# Mutating an antibody Fv against a bHLH domain-containing protein

The target is a bHLH domain-containing protein from Bilateria, possibly just one domain of it.

Target sequence: GFNLPGSNVKEKQSEQRMKVKSKNAAKTRRERENKEFYELAKLLPLPAAITSQLDKASIIRLTSSYLRMRAFFTDV

Starting Fv, with its heavy (H:) and light (L:) chains each numbered sequentially: VH: QVQLQQSGPGLVKPSGTLSLTCAVSGASISEVYLWSWVRQSPGRGLEWIGGILPNGIPAYSPSLKSRVTMSVDQPKNQFSLHLTSVTAADTAVYYCARFLGGFDYWGQGTLVTVSS VL: DIQLTQSPSSLSVSVGDRVTITCRASQAVYDRLAWYQQKPGKAPKLLLYAASTLQSGVPSRFSGSGSGTDFTLTISSLQPEDFATYYCQHSVDPVFFGGGTKVEIK

All structures and binding effects described here are predicted by computation, and none has been measured in a laboratory.

## CDR-L2 and CDR-H2

The first variant is L:A50V, at a CDR-L2 alanine that only grazes target Y66 and R70. Predicted affinity stays about level. The valine also brushes target P45, but its extra carbons apparently find nothing firm to rest against. The starting Fv remains the working design, which changes only when a variant improves on it.

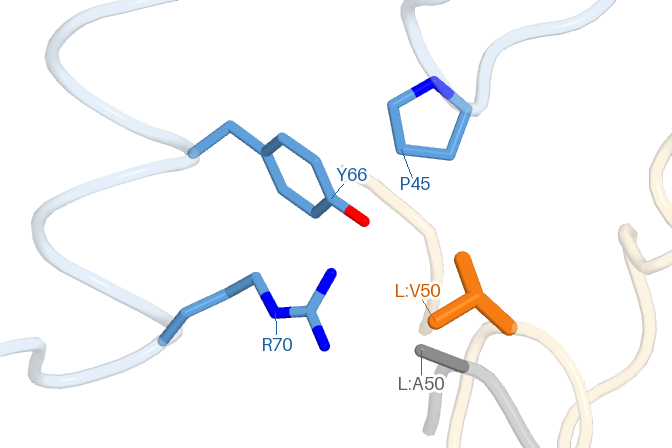
L:A50V is shown with target P45, Y66 and R70, with the old side chain in gray, the new one in orange and target residues in blue. Here and below, any dashes link polar atoms that lie close in one sampled model; the description keeps to bonds found in a majority of the models.

H:L53M replaces a CDR-H2 leucine that lies against target I50. The mutation is predicted to be harmless, though no help. Methionine keeps the I50 contact and reaches target L62, so one nonpolar side chain seems to stand in for the other.

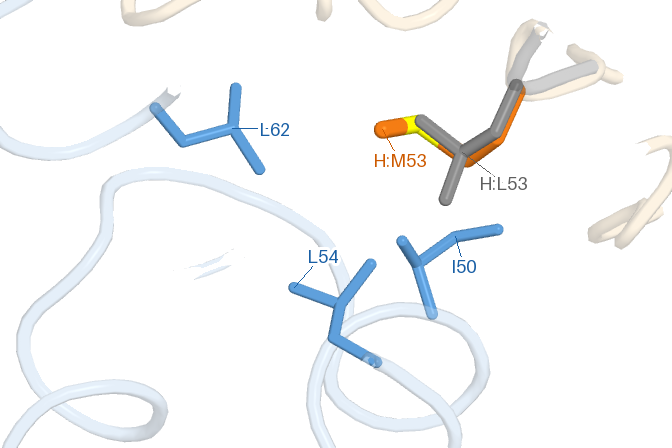
H:L53M is shown beside target I50, L54 and L62.

H:L53E puts glutamate in place of the same leucine, next to target I50. This variant is predicted to bind more weakly. No reliable bound structure emerges, so its contacts are unknown. A likely cost is stripping water from a charged group beside a nonpolar surface.

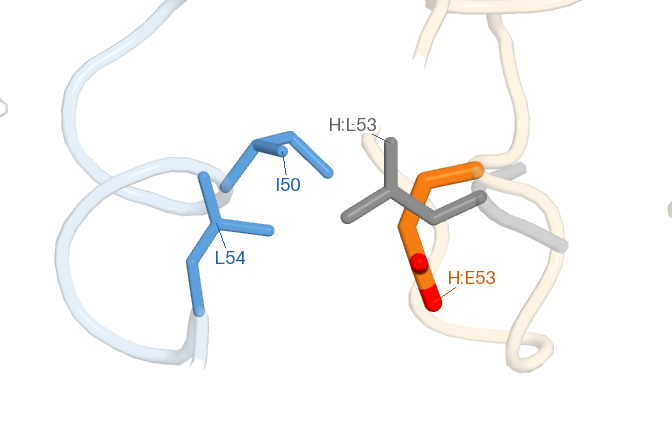
H:L53E appears with target I50 and L54.

## CDR-L1 and the target backbone

L:R32A shortens an arginine that rests on target P45 and hydrogen bonds to the backbone of target K42, L44 and L46. Predicted affinity falls, and the Fv can no longer be placed with confidence. Arginine can donate hydrogen bonds to several carbonyls where a helix ends, and alanine's side chain cannot, which probably accounts for the loss.

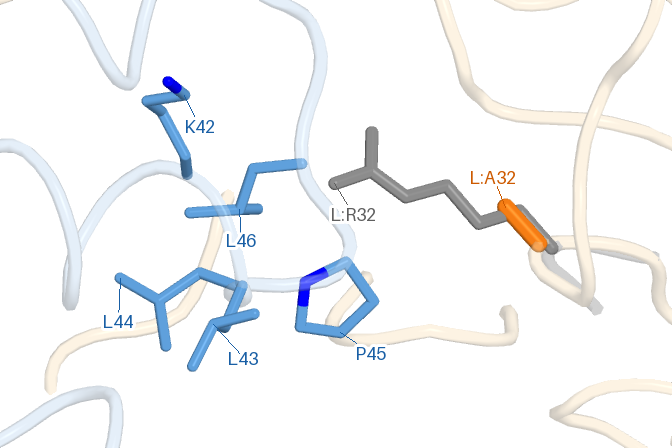
L:R32A is drawn with the target stretch from K42 to L46.

## Paired mutations involving CDR-H2

H:L53P and H:I57V together alter residues that touch target I50 and Q53, respectively. Predicted binding is essentially unchanged. Proline still meets I50, while valine has no stable partner. Elsewhere, H:P54 reaches target L62, L:V92 gains a backbone hydrogen bond with target A48, and H:L34 leaves target P47. These gains and losses may cancel.

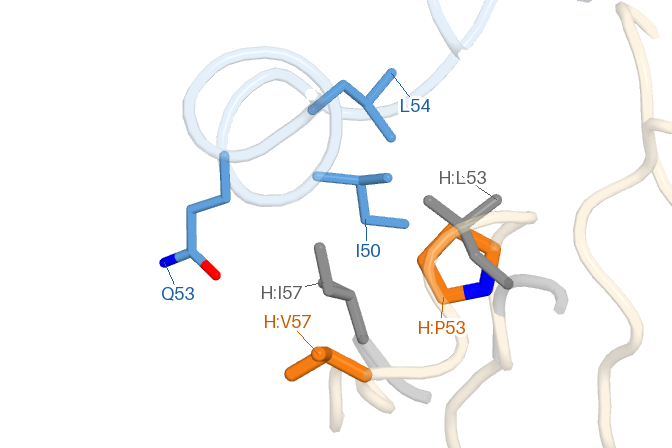
H:L53P and H:I57V are shown near target I50, Q53 and L54.

Another variant pairs H:L53D, at the contact with target I50, with L:A50L, at the alanine skimming target Y66 and R70. It is a poorer predicted binder, with no trustworthy bound arrangement. The earlier glutamate result makes aspartate's charge a suspect, but the larger leucine could contribute too.

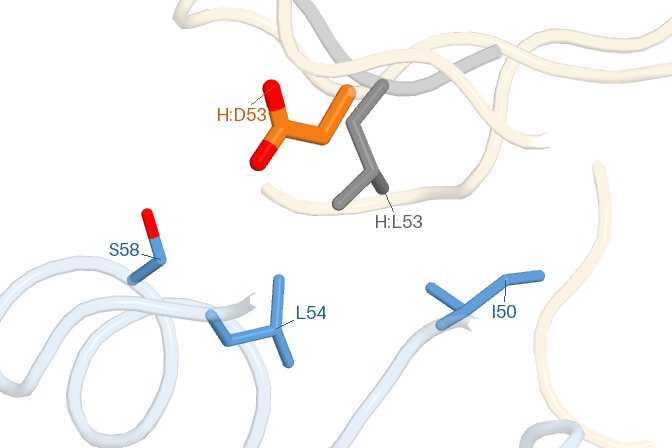
H:L53D is shown with target I50, L54 and S58.

## The CDR3 loops around target P47

L:V92I enlarges a CDR-L3 valine in glancing contact with target P47 and A48. Predicted affinity hardly moves. Isoleucine touches the same residues just as lightly, suggesting that the added carbon goes unused.

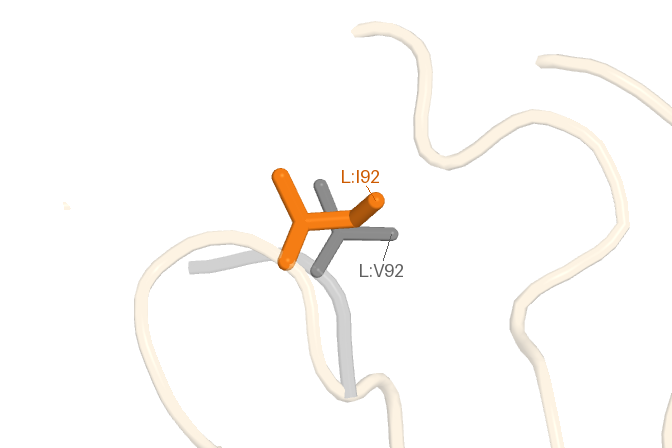
L:V92I is shown with no target residue near enough to draw.

In CDR-H3, H:F99M replaces a phenylalanine that leans on target L46. The mutation is predicted to be neutral. Methionine contacts both L46 and P47 of the target, L:V92 gains the backbone bond to target A48, and L:P94 loses touch with P47. A long, flexible nonpolar side chain can apparently substitute for the ring.

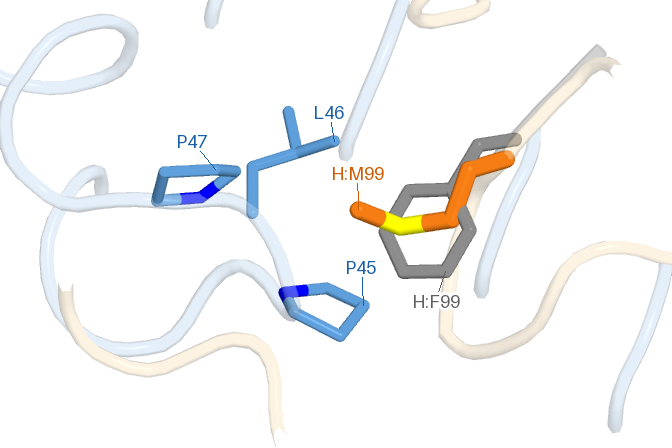
H:F99M appears beside target P45, L46 and P47.

L:P94T changes the CDR-L3 proline that sits against target P47. The variant is predicted to bind about as well as the working design. Threonine only skims P47, a loss perhaps offset by the backbone bond that again forms between L:V92 and target A48.

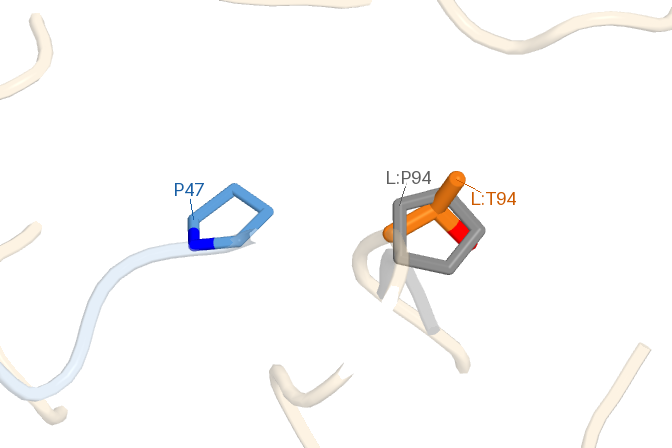
L:P94T is drawn next to target P47.

L:P94L exchanges that same proline on target P47 for leucine. This variant is predicted to bind more tightly and becomes the working design. Leucine settles against target A49, as does H:A59. H:F99 adds target P47, and the H:P58 backbone hydrogen bonds to target Q53. In exchange, H:V32, H:L100 and L:Y49 lose contact with target R61, S65 and Y66, respectively. Since threonine brings no gain, removing proline seems insufficient. Leucine's longer nonpolar reach may let the Fv seat differently.

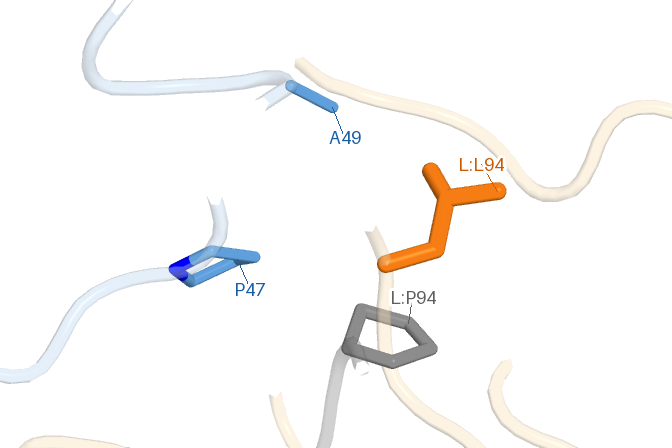
L:P94L is shown with target P47 and A49.

## Contacts from target L46 to Q53

H:L53Y and L:L94M together replace the leucines lying on target I50 and A49, respectively. Predicted affinity falls sharply. Tyrosine contacts target L46 and L54 in place of I50, while methionine stays on A49. L:Y49 and L:S56 pick up target M69 and F73. The bulky ring may disturb the fit around I50, although neither mutation is tested alone.

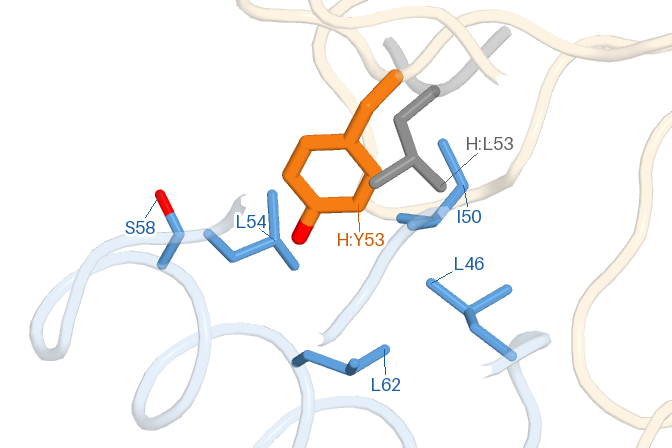
H:L53Y is shown among target L46, I50, L54, S58 and L62.

H:F99L alters the phenylalanine that now spans target L46 and P47. The mutation is predicted to be harmful. Leucine keeps only P47, L:R32 loses its bond to the target L46 backbone, and L:L94 leaves target A49. Methionine is tolerated here in the starting Fv, so the trouble is more likely leucine's shorter, branched shape than its lack of a ring.

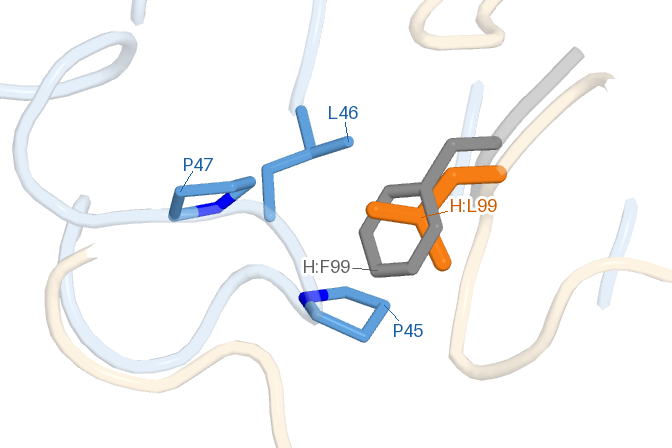
H:F99L is drawn with target P45, L46 and P47.

H:P58S changes a proline whose backbone hydrogen bonds to target Q53. There is little difference in predicted affinity. Serine preserves the bond, as is reasonable for a main-chain interaction, and H:I57 adds a contact with target L54 to no evident benefit.

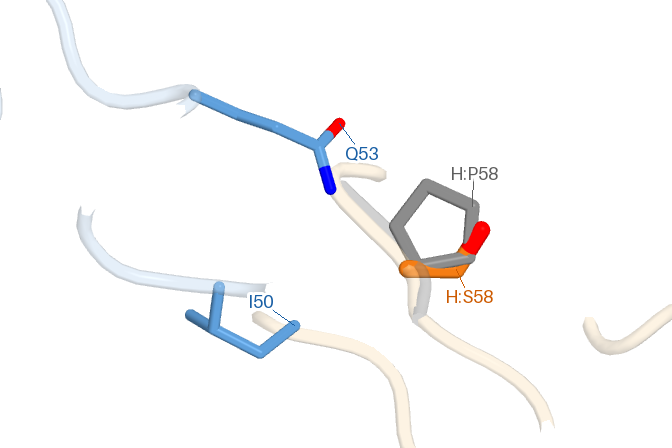
H:P58S appears with target I50 and Q53.

## CDR-H1 and CDR-L3

H:E31P, at a glutamate with no consistent target contact, is combined with L:S91Y, at a serine that lightly touches target L46 and P47. The result is a better predicted binder, and both mutations join L:P94L in the working design. Tyrosine lies across target P45, L46 and P47, while proline brushes target L62. H:V32 gains target Y66 and M69, and H:I57 gains target L54. The ring may fill space over the target loop, and proline may reshape CDR-H1 or remove an unhelpful charge. This variant cannot separate their contributions.

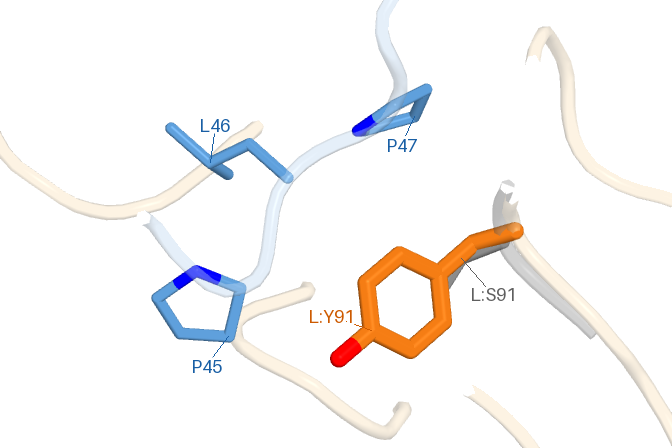
L:S91Y is shown alongside target P45, L46 and P47.

## Around target Q53 and the P45 loop

H:I57Y replaces the isoleucine on target Q53 and L54, while H:G101P replaces a glycine whose backbone hydrogen bonds to that of target P45. Together they are predicted to weaken binding. Tyrosine keeps both contacts and adds a hydrogen bond to target S58. Proline touches P45 without the backbone bond, and both H:F99 and L:Y91 lose target P47. Proline has no amide hydrogen to donate, making it a plausible cause, though the tyrosine may share responsibility.

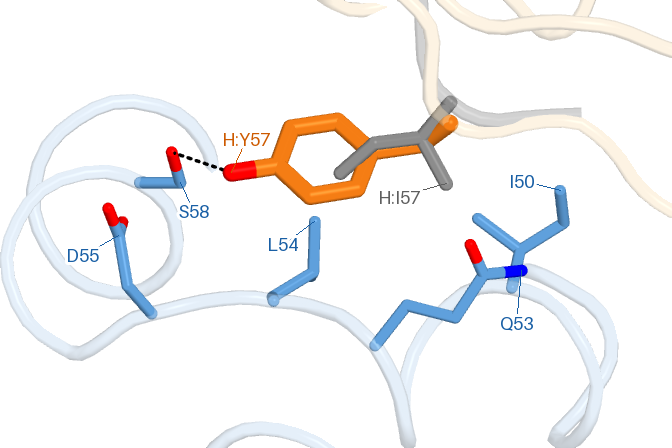
H:I57Y is drawn with target I50, Q53, L54, D55 and S58.

H:P58G removes the side chain from the proline whose backbone bonds to target Q53. Predicted affinity holds steady. The bond survives with glycine as it does with serine, suggesting that the proline ring matters little here.

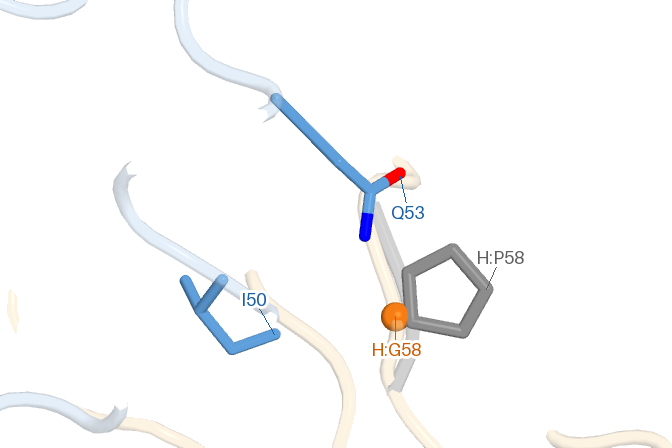
H:P58G is shown near target I50 and Q53.

H:L53M, at the leucine on target I50, is paired with L:Y91D, at the tyrosine covering target P45, L46 and P47. The pair is predicted to be roughly neutral and is not kept. Methionine contacts target L46, I50 and L62, whereas aspartate only grazes target P45 through A48. Broader methionine packing may compensate for the lost ring, or the tyrosine may matter less than its contacts suggest. The contacts do not settle which.

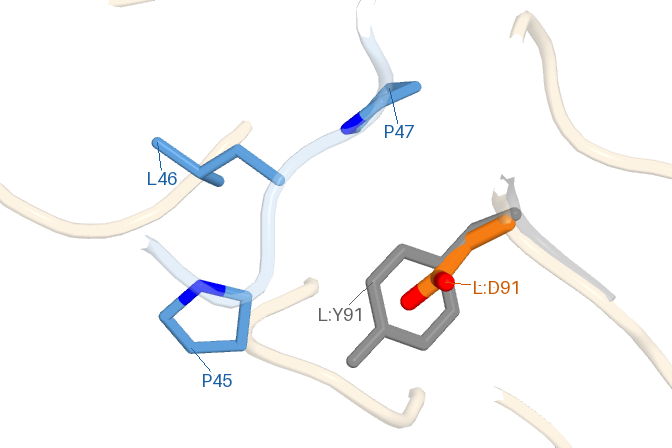
L:Y91D appears with target P45, L46 and P47.

## The whole interface

The best design carries H:E31P, L:S91Y and L:P94L. It is predicted to bind far more tightly than the starting Fv, and its interface is modelled with moderate confidence.

Final sequences: VH: QVQLQQSGPGLVKPSGTLSLTCAVSGASISPVYLWSWVRQSPGRGLEWIGGILPNGIPAYSPSLKSRVTMSVDQPKNQFSLHLTSVTAADTAVYYCARFLGGFDYWGQGTLVTVSS VL: DIQLTQSPSSLSVSVGDRVTITCRASQAVYDRLAWYQQKPGKAPKLLLYAASTLQSGVPSRFSGSGSGTDFTLTISSLQPEDFATYYCQHYVDLVFFGGGTKVEIK

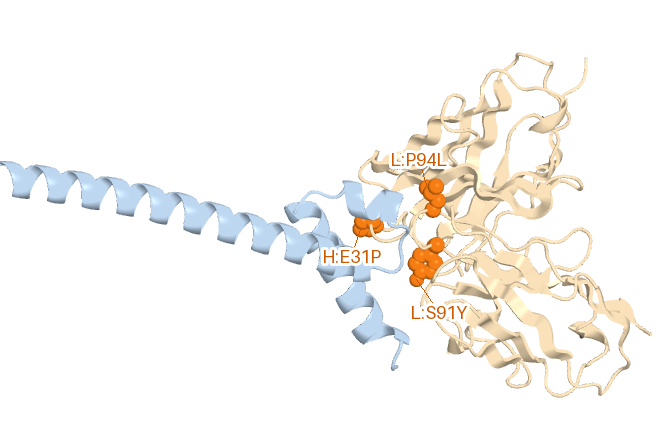
The final complex has the target in pale blue and the Fv in pale orange, with orange spheres marking side chains that differ from the start.

The predictions favor a binder that combines backbone hydrogen bonds with nonpolar packing along target K42 to I50. Arginine at L:32 bonds to the backbone of target K42, L44 and L46, and glycine at H:101 to that of P45. The main chain of L:V92 and L:D93 pairs with target A48 and A49. Further along, target Q53 bonds to the backbone at H:58, where proline, serine and glycine all serve.

For packing, the predictions favor phenylalanine or methionine at H:99 over target L46 and P47, a moderately sized nonpolar residue at H:53 against target I50, and leucine at L:94 against target A49. Proline at H:31 and tyrosine at L:91 are supported as a pair. Nonpolar H:L34, H:I57, H:A59 and H:L100 extend this surface, while H:V32 and H:Y33 meet the target helix bearing M69.

The predictions argue against trimming L:R32 to alanine, placing an acid at H:53 or using leucine at H:99. Tyrosine at H:53 and proline at H:101 are also suspect, though each is seen only alongside another mutation. Slightly larger side chains at the fringe positions L:50 and L:92 bring no predicted gain.